# Binding ThiS: questions about a minibinder's side chains

A phenylalanine stands out from a strand of ThiS, a small sulfur-carrier protein from Gammaproteobacteria. Around its ring lie valines and loops that offer both polar and nonpolar groups. What should a 94-residue helical minibinder place against such a surface?

Target sequence: MPSLQRIVTCTTEGAATVLMTIYLNQQAIQTDISSSLFHLHAQLSLPSQGCVFSLNGQVVPRSEWQHTKLNSGDEISLFQAIAGG

Starting binder sequence: SEELSDEEKEEMVKSSIAFVKDPKFKDLKLLEDDKIAILKEYMMHMALLLSYFEDRKELEKVIERVAKKNNIEGDGEELYDLFAKYFTEFMKNQ

Folding the sequences together gives this model.
């Protein structure tokens, strides 16, 4: 299915953006093809603390997010911790 | 931002170890509805631990210390893996 050329009907003239599909908590979302967990965290506008990611069933500590590259079809789970309780 | 005291971190670790060794929660897919709220509370504690420590090794050290203090079997790495296993299984079943 390479035919996916992006239908660039919206002709984005800035930097070329190639997106891929990942699954965040079972929901398909789009992210840049070069994204890491660090980029995804920023893309989702999440708080700087309290987030836990797992990638394909493996918890990824925060110190590893910037080097954890994502691939099309990856299954990512996000949990946001709430203090107190 | 709120900081967890050393005592709070150690108590959460101690309760998380007790949880992962509790046979009532051995298979999260088989839990009755009345135990799900209890499960969610334990998972919140685990999430706080997993998100608070940026490096895995830091949490492993606290787990190791707490386990030794309480004569609990398992080293920090093994118990961390068990925390992560239960947590990821919980996330899959939401």
């Amino acid at each position: 299915m390479p035919s996916l050329q992006r239908i660039v009907t919206c002709t984005t003239e800035g930097a070329a953006t190639v997106l891929m599909t990942i699954y965040l908590n079972q929901q398909a979302i789009q992210t840049d093809i070069s994204s890491s967990l660090f980029h995804l965290h920023a893309q989702l506008s999440l708080p700087s603390q309290g987030c836990v990611f797992s990638l394909n069933g493996q918890v990824v500590p925060r110190s590893e997010w910037q080097h954890t590259k994502l691939n099309s079809g990856d299954e990512i789970s996000l949990f946001q911790a709430i203090a107190g309780g | 931002s709120e900081e967890l005291s050393d005592e709070e971190k150690e108590e959460m670790v101690k309760s998380s170890i007790a949880f992962v060794k509790d046979p009532k929660f051995k298979d999260l897919k088989l839990l009755e509805d009345d135990k799900i709220a209890i499960l969610k509370e334990y998972m919140m504690h685990m999430a706080l631990l997993l998100s608070y420590f940026e490096d895995r090794k830091e949490l492993e050290k606290v787990i190791e210390r707490v386990a030794k203090k309480n004569n609990i079997e398992g080293d920090g790495e093994e118990l961390y893996d068990l925390f992560a296993k239960y947590f990821t299984e919980f996330m899959k079943n939401q």

All structures and outcomes here are computed predictions, plausible but untested by experiment. Each variant is compared with the working design, the best binder so far, and its mutation is carried forward only if it improves on that design.

## Met44→Asn

Is binding to ThiS worse or better with Met44→Asn?

Prediction: Better. In the binder's second helix, Met44 rests against the target's Phe79, Ala81 and Ile82. Asparagine gives up Phe79, keeps the other contacts and adds a hydrogen bond to the Ile82 backbone. A short amide probably suits this spot because the target loop offers a backbone partner within its reach. Asn44 enters the working design.

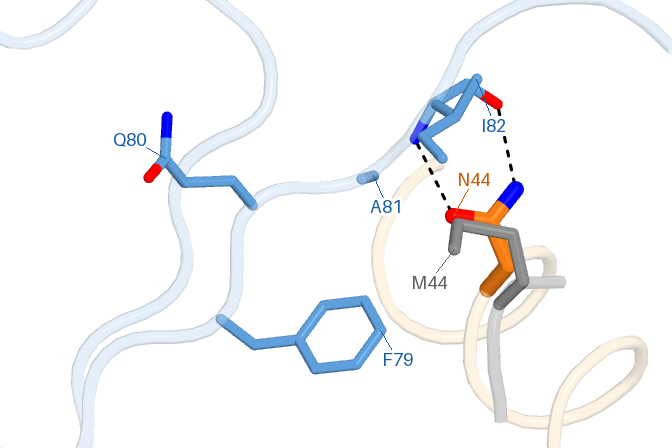
Met44→Asn beside the target's Phe79, Ala81 and Ile82, with the old side chain gray, the new one orange and target residues blue. In every panel, a dashed line is a polar contact in that particular model; only those that persist from model to model count as bonds in the text.

## Arg56→Trp

Could Arg56→Trp give the binder a tighter hold?

Prediction: No, a far looser hold. Arg56, in the binder's third helix, only grazes the target's Pro61, whereas tryptophan spreads across Val59, Val60 and Pro61. More contact need not mean a better fit: the rigid ring may crowd this edge, where a flexible, charged chain can turn toward water.

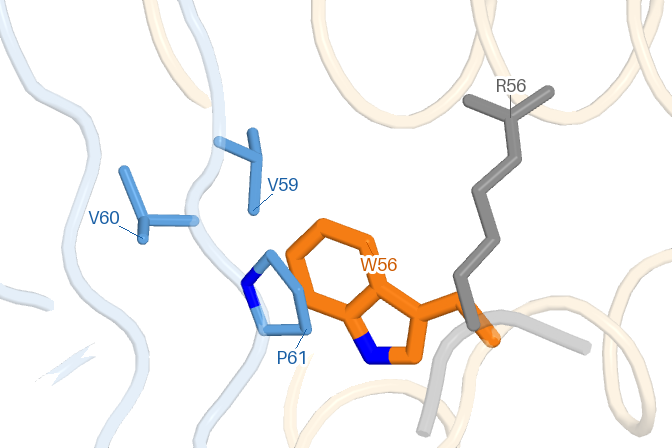
Arg56→Trp beside the target's Val59, Val60 and Pro61.

## Phe87→Asp

Is the Phe87→Asp variant worse at binding than the working design?

Prediction: Yes, far worse. From the binder's fourth helix, Phe87 lies against the target's Val52 and Phe79. With aspartate, the binder cannot be placed reliably, so its new contacts are unknown. The likely cost is losing a large nonpolar surface while pushing a charge toward a greasy patch.

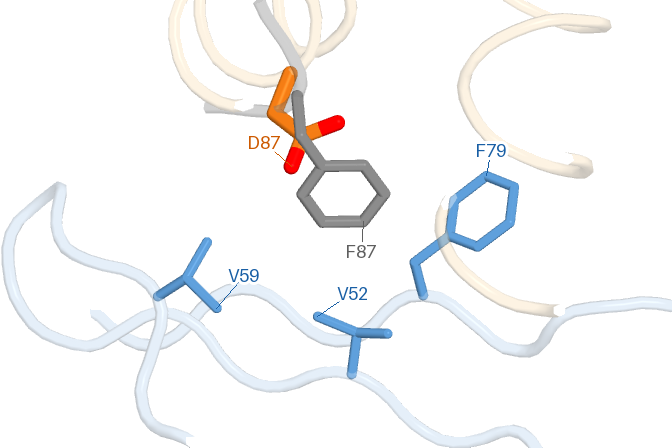
Phe87→Asp, laid onto the earlier design's pose, with the target's Val52, Val59 and Phe79.

## Glu2→Leu

Is the Glu2→Leu variant worth synthesizing if our goal is tighter binding?

Prediction: Yes, it is expected to bind better. Glu2, in the binder's opening loop, touches the target's Gln49. Leucine keeps that contact and adds a hydrogen bond to Gln49 through its own backbone, although the binder's Asn44 loses touch with the target's Ala81. A nonpolar side chain may help this end of the chain settle against ThiS. Leu2 joins Asn44 in the working design.

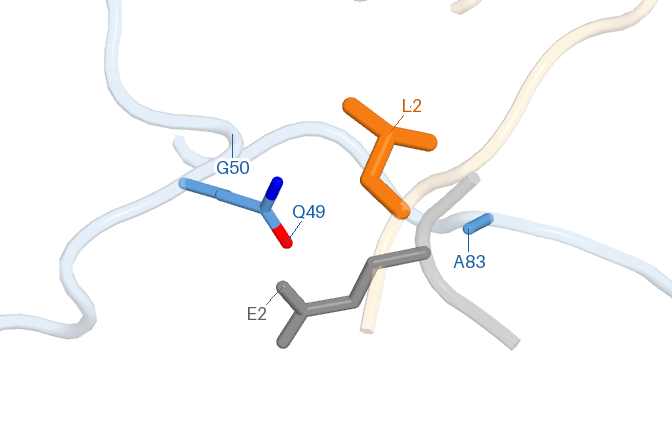
Glu2→Leu near the target's Gln49, Gly50 and Ala83.

## Glu54→Gly

Does Glu54→Gly make binding worse or better?

Prediction: Worse. Glu54, in a binder loop, leans on the target's Arg62 and forms a salt bridge with it, while its backbone hydrogen-bonds to Arg62 and Ser63. Glycine keeps the backbone bonds but loses the side-chain contacts, and the binder's Asp55 stops bonding to the target's Ser63. One possible cause of the decline is glycine's flexibility, which makes a loop more costly to hold in place.

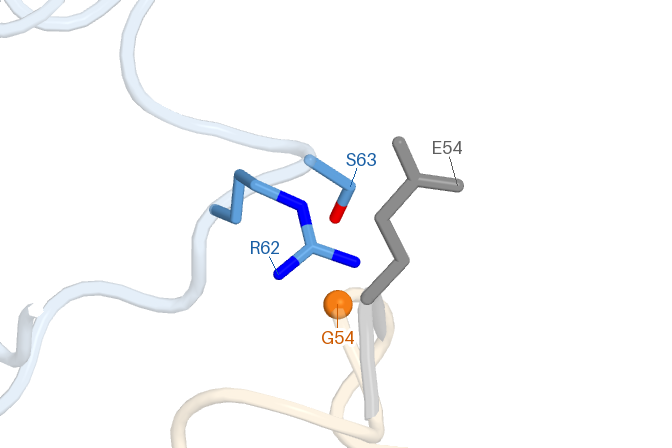
Glu54→Gly beside the target's Arg62 and Ser63.

## Phe87→Arg

Might Phe87→Arg tighten the binder's grip?

Prediction: No, the modelled grip is much looser. Phenylalanine covers the target's Val52 and Phe79, but arginine yields no trustworthy arrangement of the complex. Since aspartate fares similarly, this patch appears to reject charge of either sign, even at the end of a long side chain.

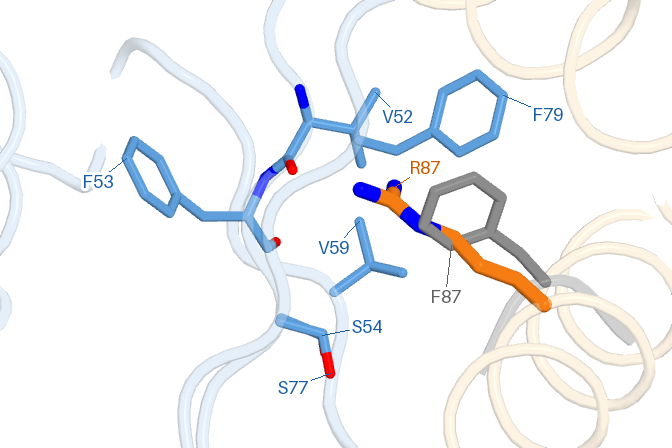
Phe87→Arg, laid onto the earlier design's pose, with target residues including Val52, Ser54, Ser77 and Phe79.

## Lys9→Ile

Does the Lys9→Ile variant bind less well than the working design?

Prediction: No, it binds better. Neither residue, in the binder's first helix, makes lasting contact with ThiS. Elsewhere, the binder's Ala47 gains contact with the target's Ala81. The effect may be indirect, and the contacts do not establish its cause. The working design now carries Leu2, Ile9 and Asn44.

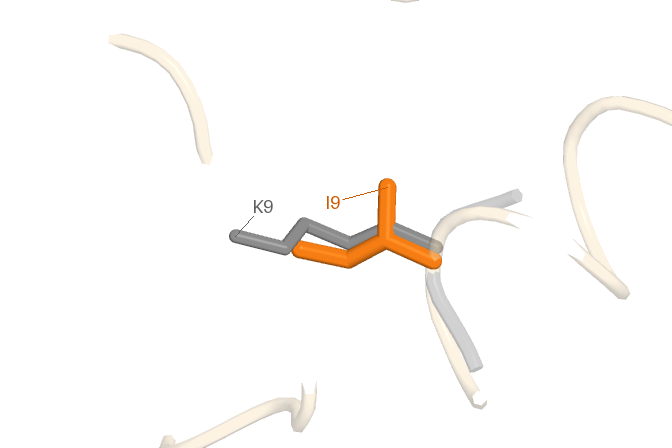
Lys9→Ile, with no target residue near enough to be drawn.

## Phe87→Tyr

For tighter binding, is Phe87→Tyr worth making?

Prediction: Probably not; binding looks unchanged. Tyrosine preserves the ring's contacts with the target's Val52 and Phe79, reaches Val59, and hydrogen-bonds to Ser77 and the backbones of Val52 and Phe79. The binder's Leu48 and Ser51 gain contact with the target's Ala83 and Cys51, respectively, while its Ala47 loses Ala81. The new bonds may merely repay the cost of taking the hydroxyl out of water. Phe87 stays.

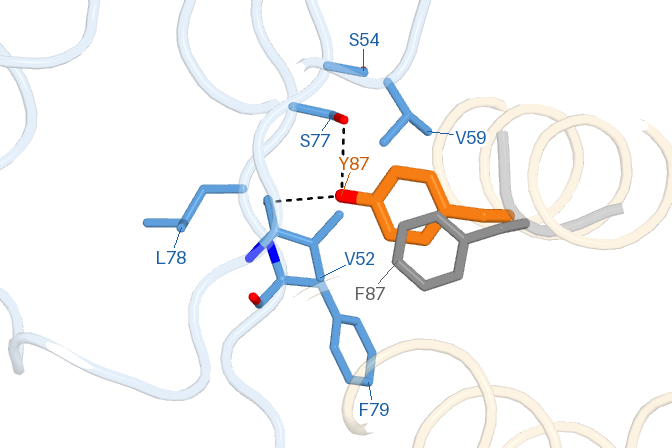
Phe87→Tyr among the target's Val52, Val59, Ser77 and Phe79.

## Glu54→Gly with Ile9 present

With Ile9 now in the binder, is binding worse or better after Glu54→Gly?

Prediction: Worse again. Here Glu54 touches the target's Arg62 without a salt bridge, so losing that bridge cannot be the general explanation. Glycine removes the side-chain contact, though its backbone bonds to Arg62 and Ser63. The binder's Asp55 and Phe90 lose target contacts, while its Met43 and Met91 gain some. A slacker loop remains a plausible cause.

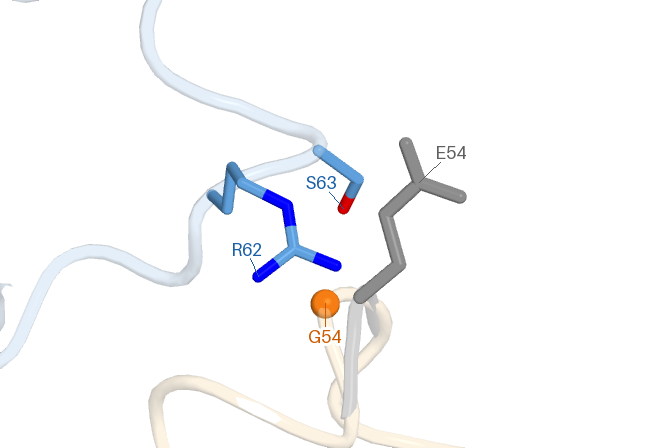
Glu54→Gly with the target's Arg62 and Ser63.

## Asn44→Tyr

Could Asn44→Tyr strengthen the hold on ThiS?

Prediction: No, the hold weakens. Asparagine touches the target's Ile82 and bonds to its backbone. Tyrosine abandons Ile82 for Phe79 and Ala81, while the binder's Phe87 picks up the target's Val59. Methionine and tyrosine both reach Phe79 and both trail asparagine, suggesting that the backbone bond matters more here than added nonpolar surface.

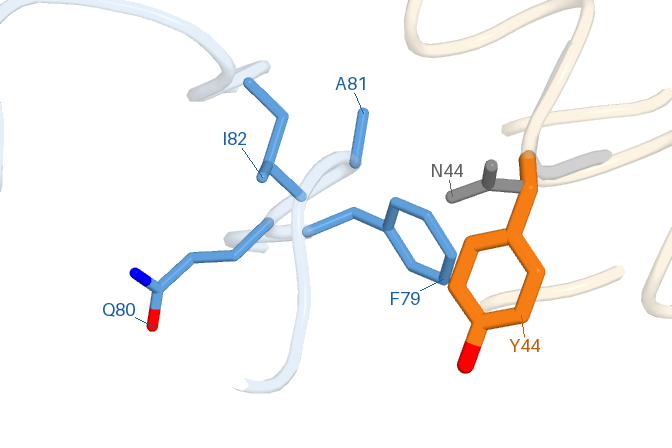
Asn44→Tyr beside the target's Phe79, Ala81 and Ile82.

## Phe90→Ser

Is the Phe90→Ser variant a poorer binder than the working design?

Prediction: Yes, it is poorer. Phe90, in the binder's fourth helix, meets the target's Phe79, whereas serine has no stable contact. The binder's Ser51 also loses its backbone bond to the target's Arg62. The binder's Met43 and Met91 gain contact with the target's Phe79 and Leu78, respectively, but apparently cannot replace the missing ring.

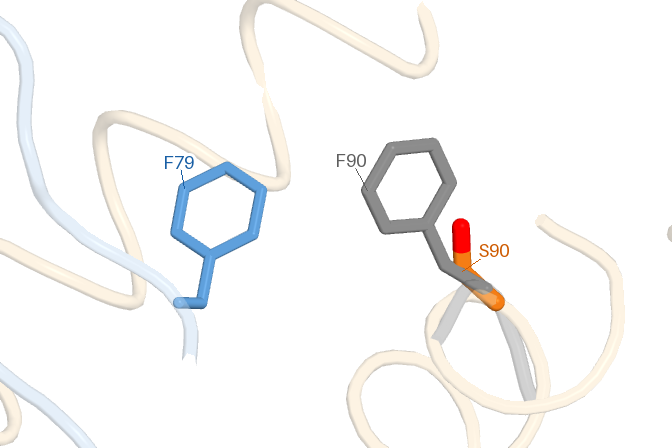
Phe90→Ser beside the target's Phe79.

## Glu54→Tyr

Would Glu54→Tyr merit synthesis in a search for tighter binding?

Prediction: Probably not; computed binding is about the same. Tyrosine keeps glutamate's contact with the target's Arg62 and its backbone bonds to Ser63, and also lies against Ser63. The binder's Asp55 loses its bond to that serine. Neither that bond nor a negative charge at binder position 54 seems essential.

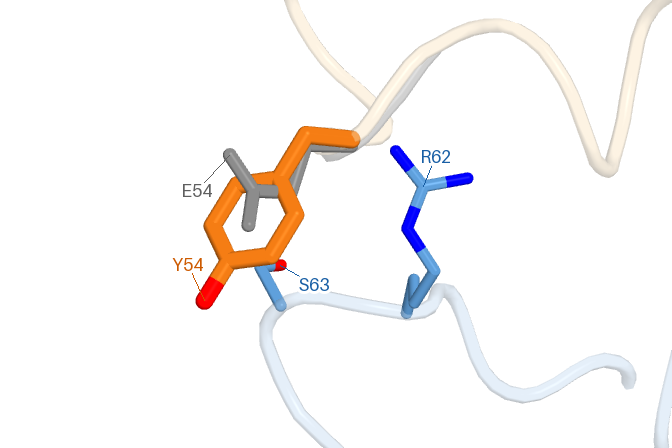
Glu54→Tyr beside the target's Arg62 and Ser63.

## Glu54→Pro

Is binding worse or better with Glu54→Pro?

Prediction: Neither; it is essentially unchanged. Proline retains the backbone bonds to the target's Ser63 but no longer rests on Arg62, and the binder's Ala47 loses the target's Ala81. Proline and glycine both give up side-chain contact with Arg62, yet only glycine suffers, which supports flexibility as the explanation. Glu54 stays.

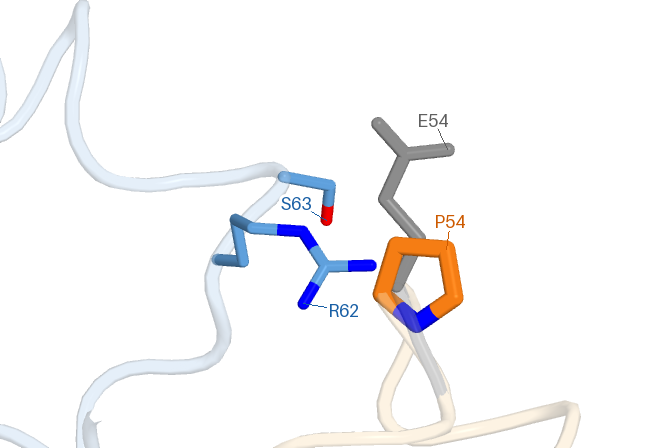
Glu54→Pro beside the target's Arg62 and Ser63.

## Ala84→Met

Can Ala84→Met give the binder a firmer hold?

Prediction: No, a far weaker one. Both residues touch the target's Val59 from the binder's fourth helix, but the surrounding contacts shift. The binder's Ser51, Asp55 and Phe90 lose their links to the target's Arg62, Ser63 and Phe79, respectively, while new contacts form with its Gly50, Val59 and Phe79. Methionine probably needs more room than exists and nudges the binder out of place.

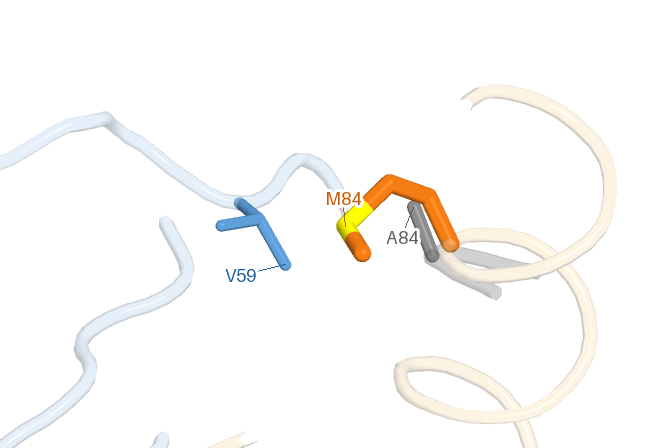
Ala84→Met beside the target's Val59.

## Ala47→Val

Is the Ala47→Val variant worse at binding than the working design?

Prediction: Yes, it is worse. Ala47, in the binder's second helix, sits against the target's Phe79 and Ala81. Valine keeps these contacts and adds Val52, and the binder's Ser51 and Phe87 gain contacts too. Its branched side chain may be too wide for the space, and it also favors a helix less than alanine does.

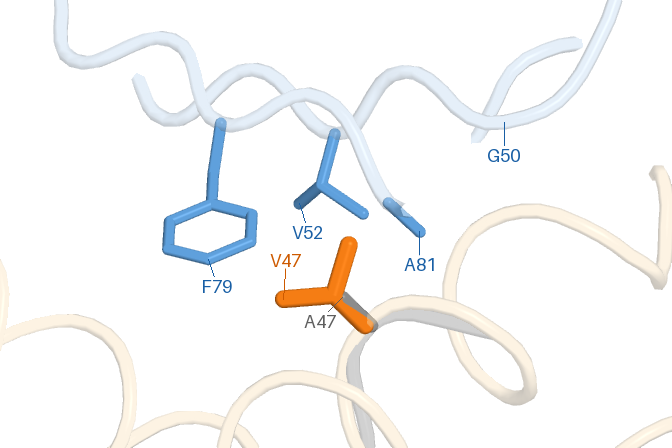
Ala47→Val among the target's Gly50, Val52, Phe79 and Ala81.

## Ala47→Leu

Should we synthesize Ala47→Leu if we want tighter binding?

Prediction: No, it probably binds worse. Leucine extends alanine's contacts to the target's Val52 and Gln80. Meanwhile the binder's Asn44 loses its bond and contact with the target's Ile82, and its Leu48 loses the target's Ala81. Leucine is comfortable in helices, so bulk is the likelier problem it shares with valine.

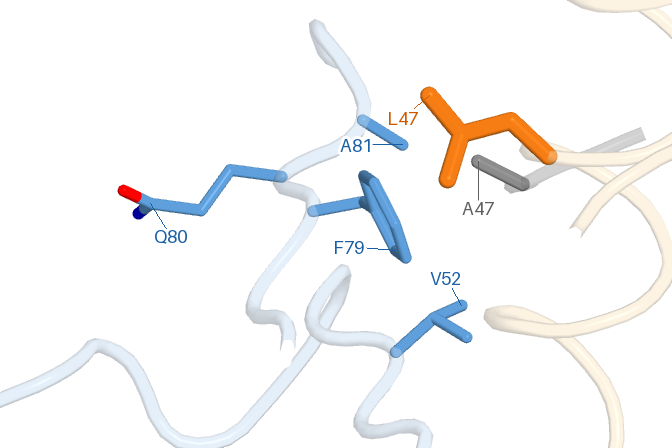
Ala47→Leu among the target's Val52, Phe79, Gln80 and Ala81.

## Arg56→Tyr

Does binding get worse or better with Arg56→Tyr?

Prediction: Much worse. Tyrosine presses against the target's Pro61, which arginine only brushes, and the binder's Ser51 and Asp55 lose their hydrogen bonds to the target's Arg62 and Ser63. Together with the tryptophan result, this suggests that an aromatic ring fits this edge poorly.

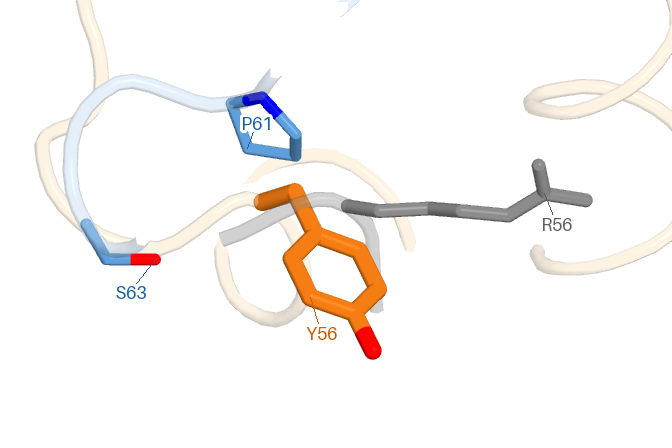
Arg56→Tyr near the target's Pro61 and Ser63.

## Met91→Trp

Could Met91→Trp make the binder hold on more tightly?

Prediction: No, it holds more loosely. Met91, in the binder's fourth helix, spans the target's Ser77 and Phe79. Tryptophan keeps only Ser77, although the backbone of the binder's Phe87 gains a bond to the target's Ser54. Flexible methionine probably follows the strand's surface better than a broad, rigid ring can.

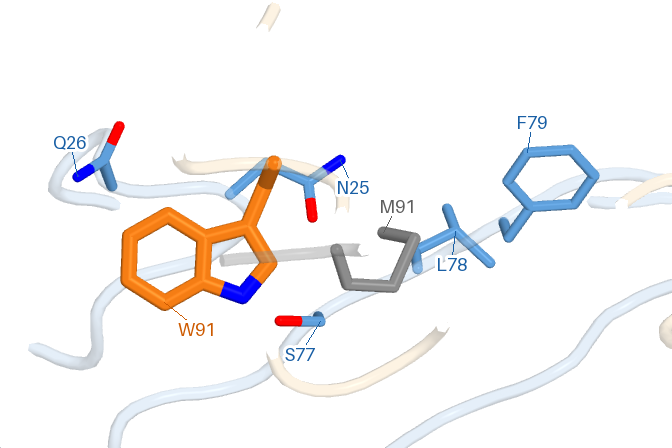
Met91→Trp near the target's Asn25, Gln26, Ser77 and Phe79.

## Glu2→Leu/Lys9→Ile/Met44→Asn

The best design overall carries Glu2→Leu/Lys9→Ile/Met44→Asn. It is predicted to bind far better than the starting binder, and its interface is modelled with confidence.

Final binder sequence: SLELSDEEIEEMVKSSIAFVKDPKFKDLKLLEDDKIAILKEYMNHMALLLSYFEDRKELEKVIERVAKKNNIEGDGEELYDLFAKYFTEFMKNQ

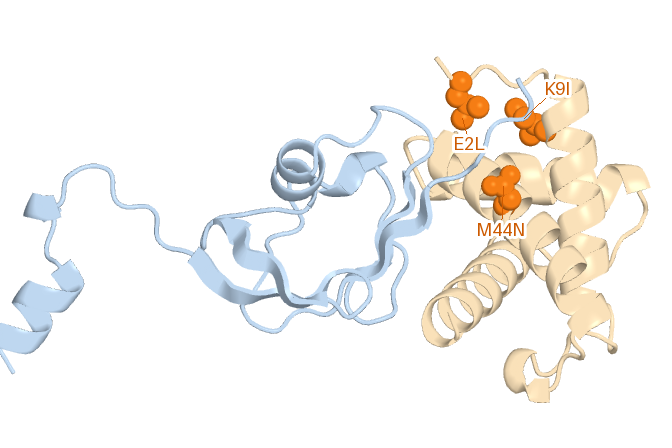
The whole final complex, with ThiS pale blue, the binder pale orange and the side chains changed by Glu2→Leu/Lys9→Ile/Met44→Asn as orange spheres.

## What does ThiS want from a binder?

The predictions favor a nonpolar cover over the target's Phe79 and Val52. On the binder, that means an uncharged aromatic ring at 87, phenylalanine at 90 and flexible methionine at 91, with small alanines at 47 and 84 apparently letting the helices sit close.

Around this core, they favor asparagine at binder position 44 to bond with the target's Ile82 backbone, leucine at 2 beside the target's Gln49, and isoleucine at 9, away from the interface. Binder position 54 bonds to the target's Ser63 through its backbone and accepts glutamate, tyrosine or proline.

The changes to avoid in the binder are charge at 87, glycine at 54, serine at 90, larger side chains at 47 or 84, and bulky rings at 44, 56 or 91. Several of these add contacts yet weaken predicted binding, so ask first whether a side chain fits the space.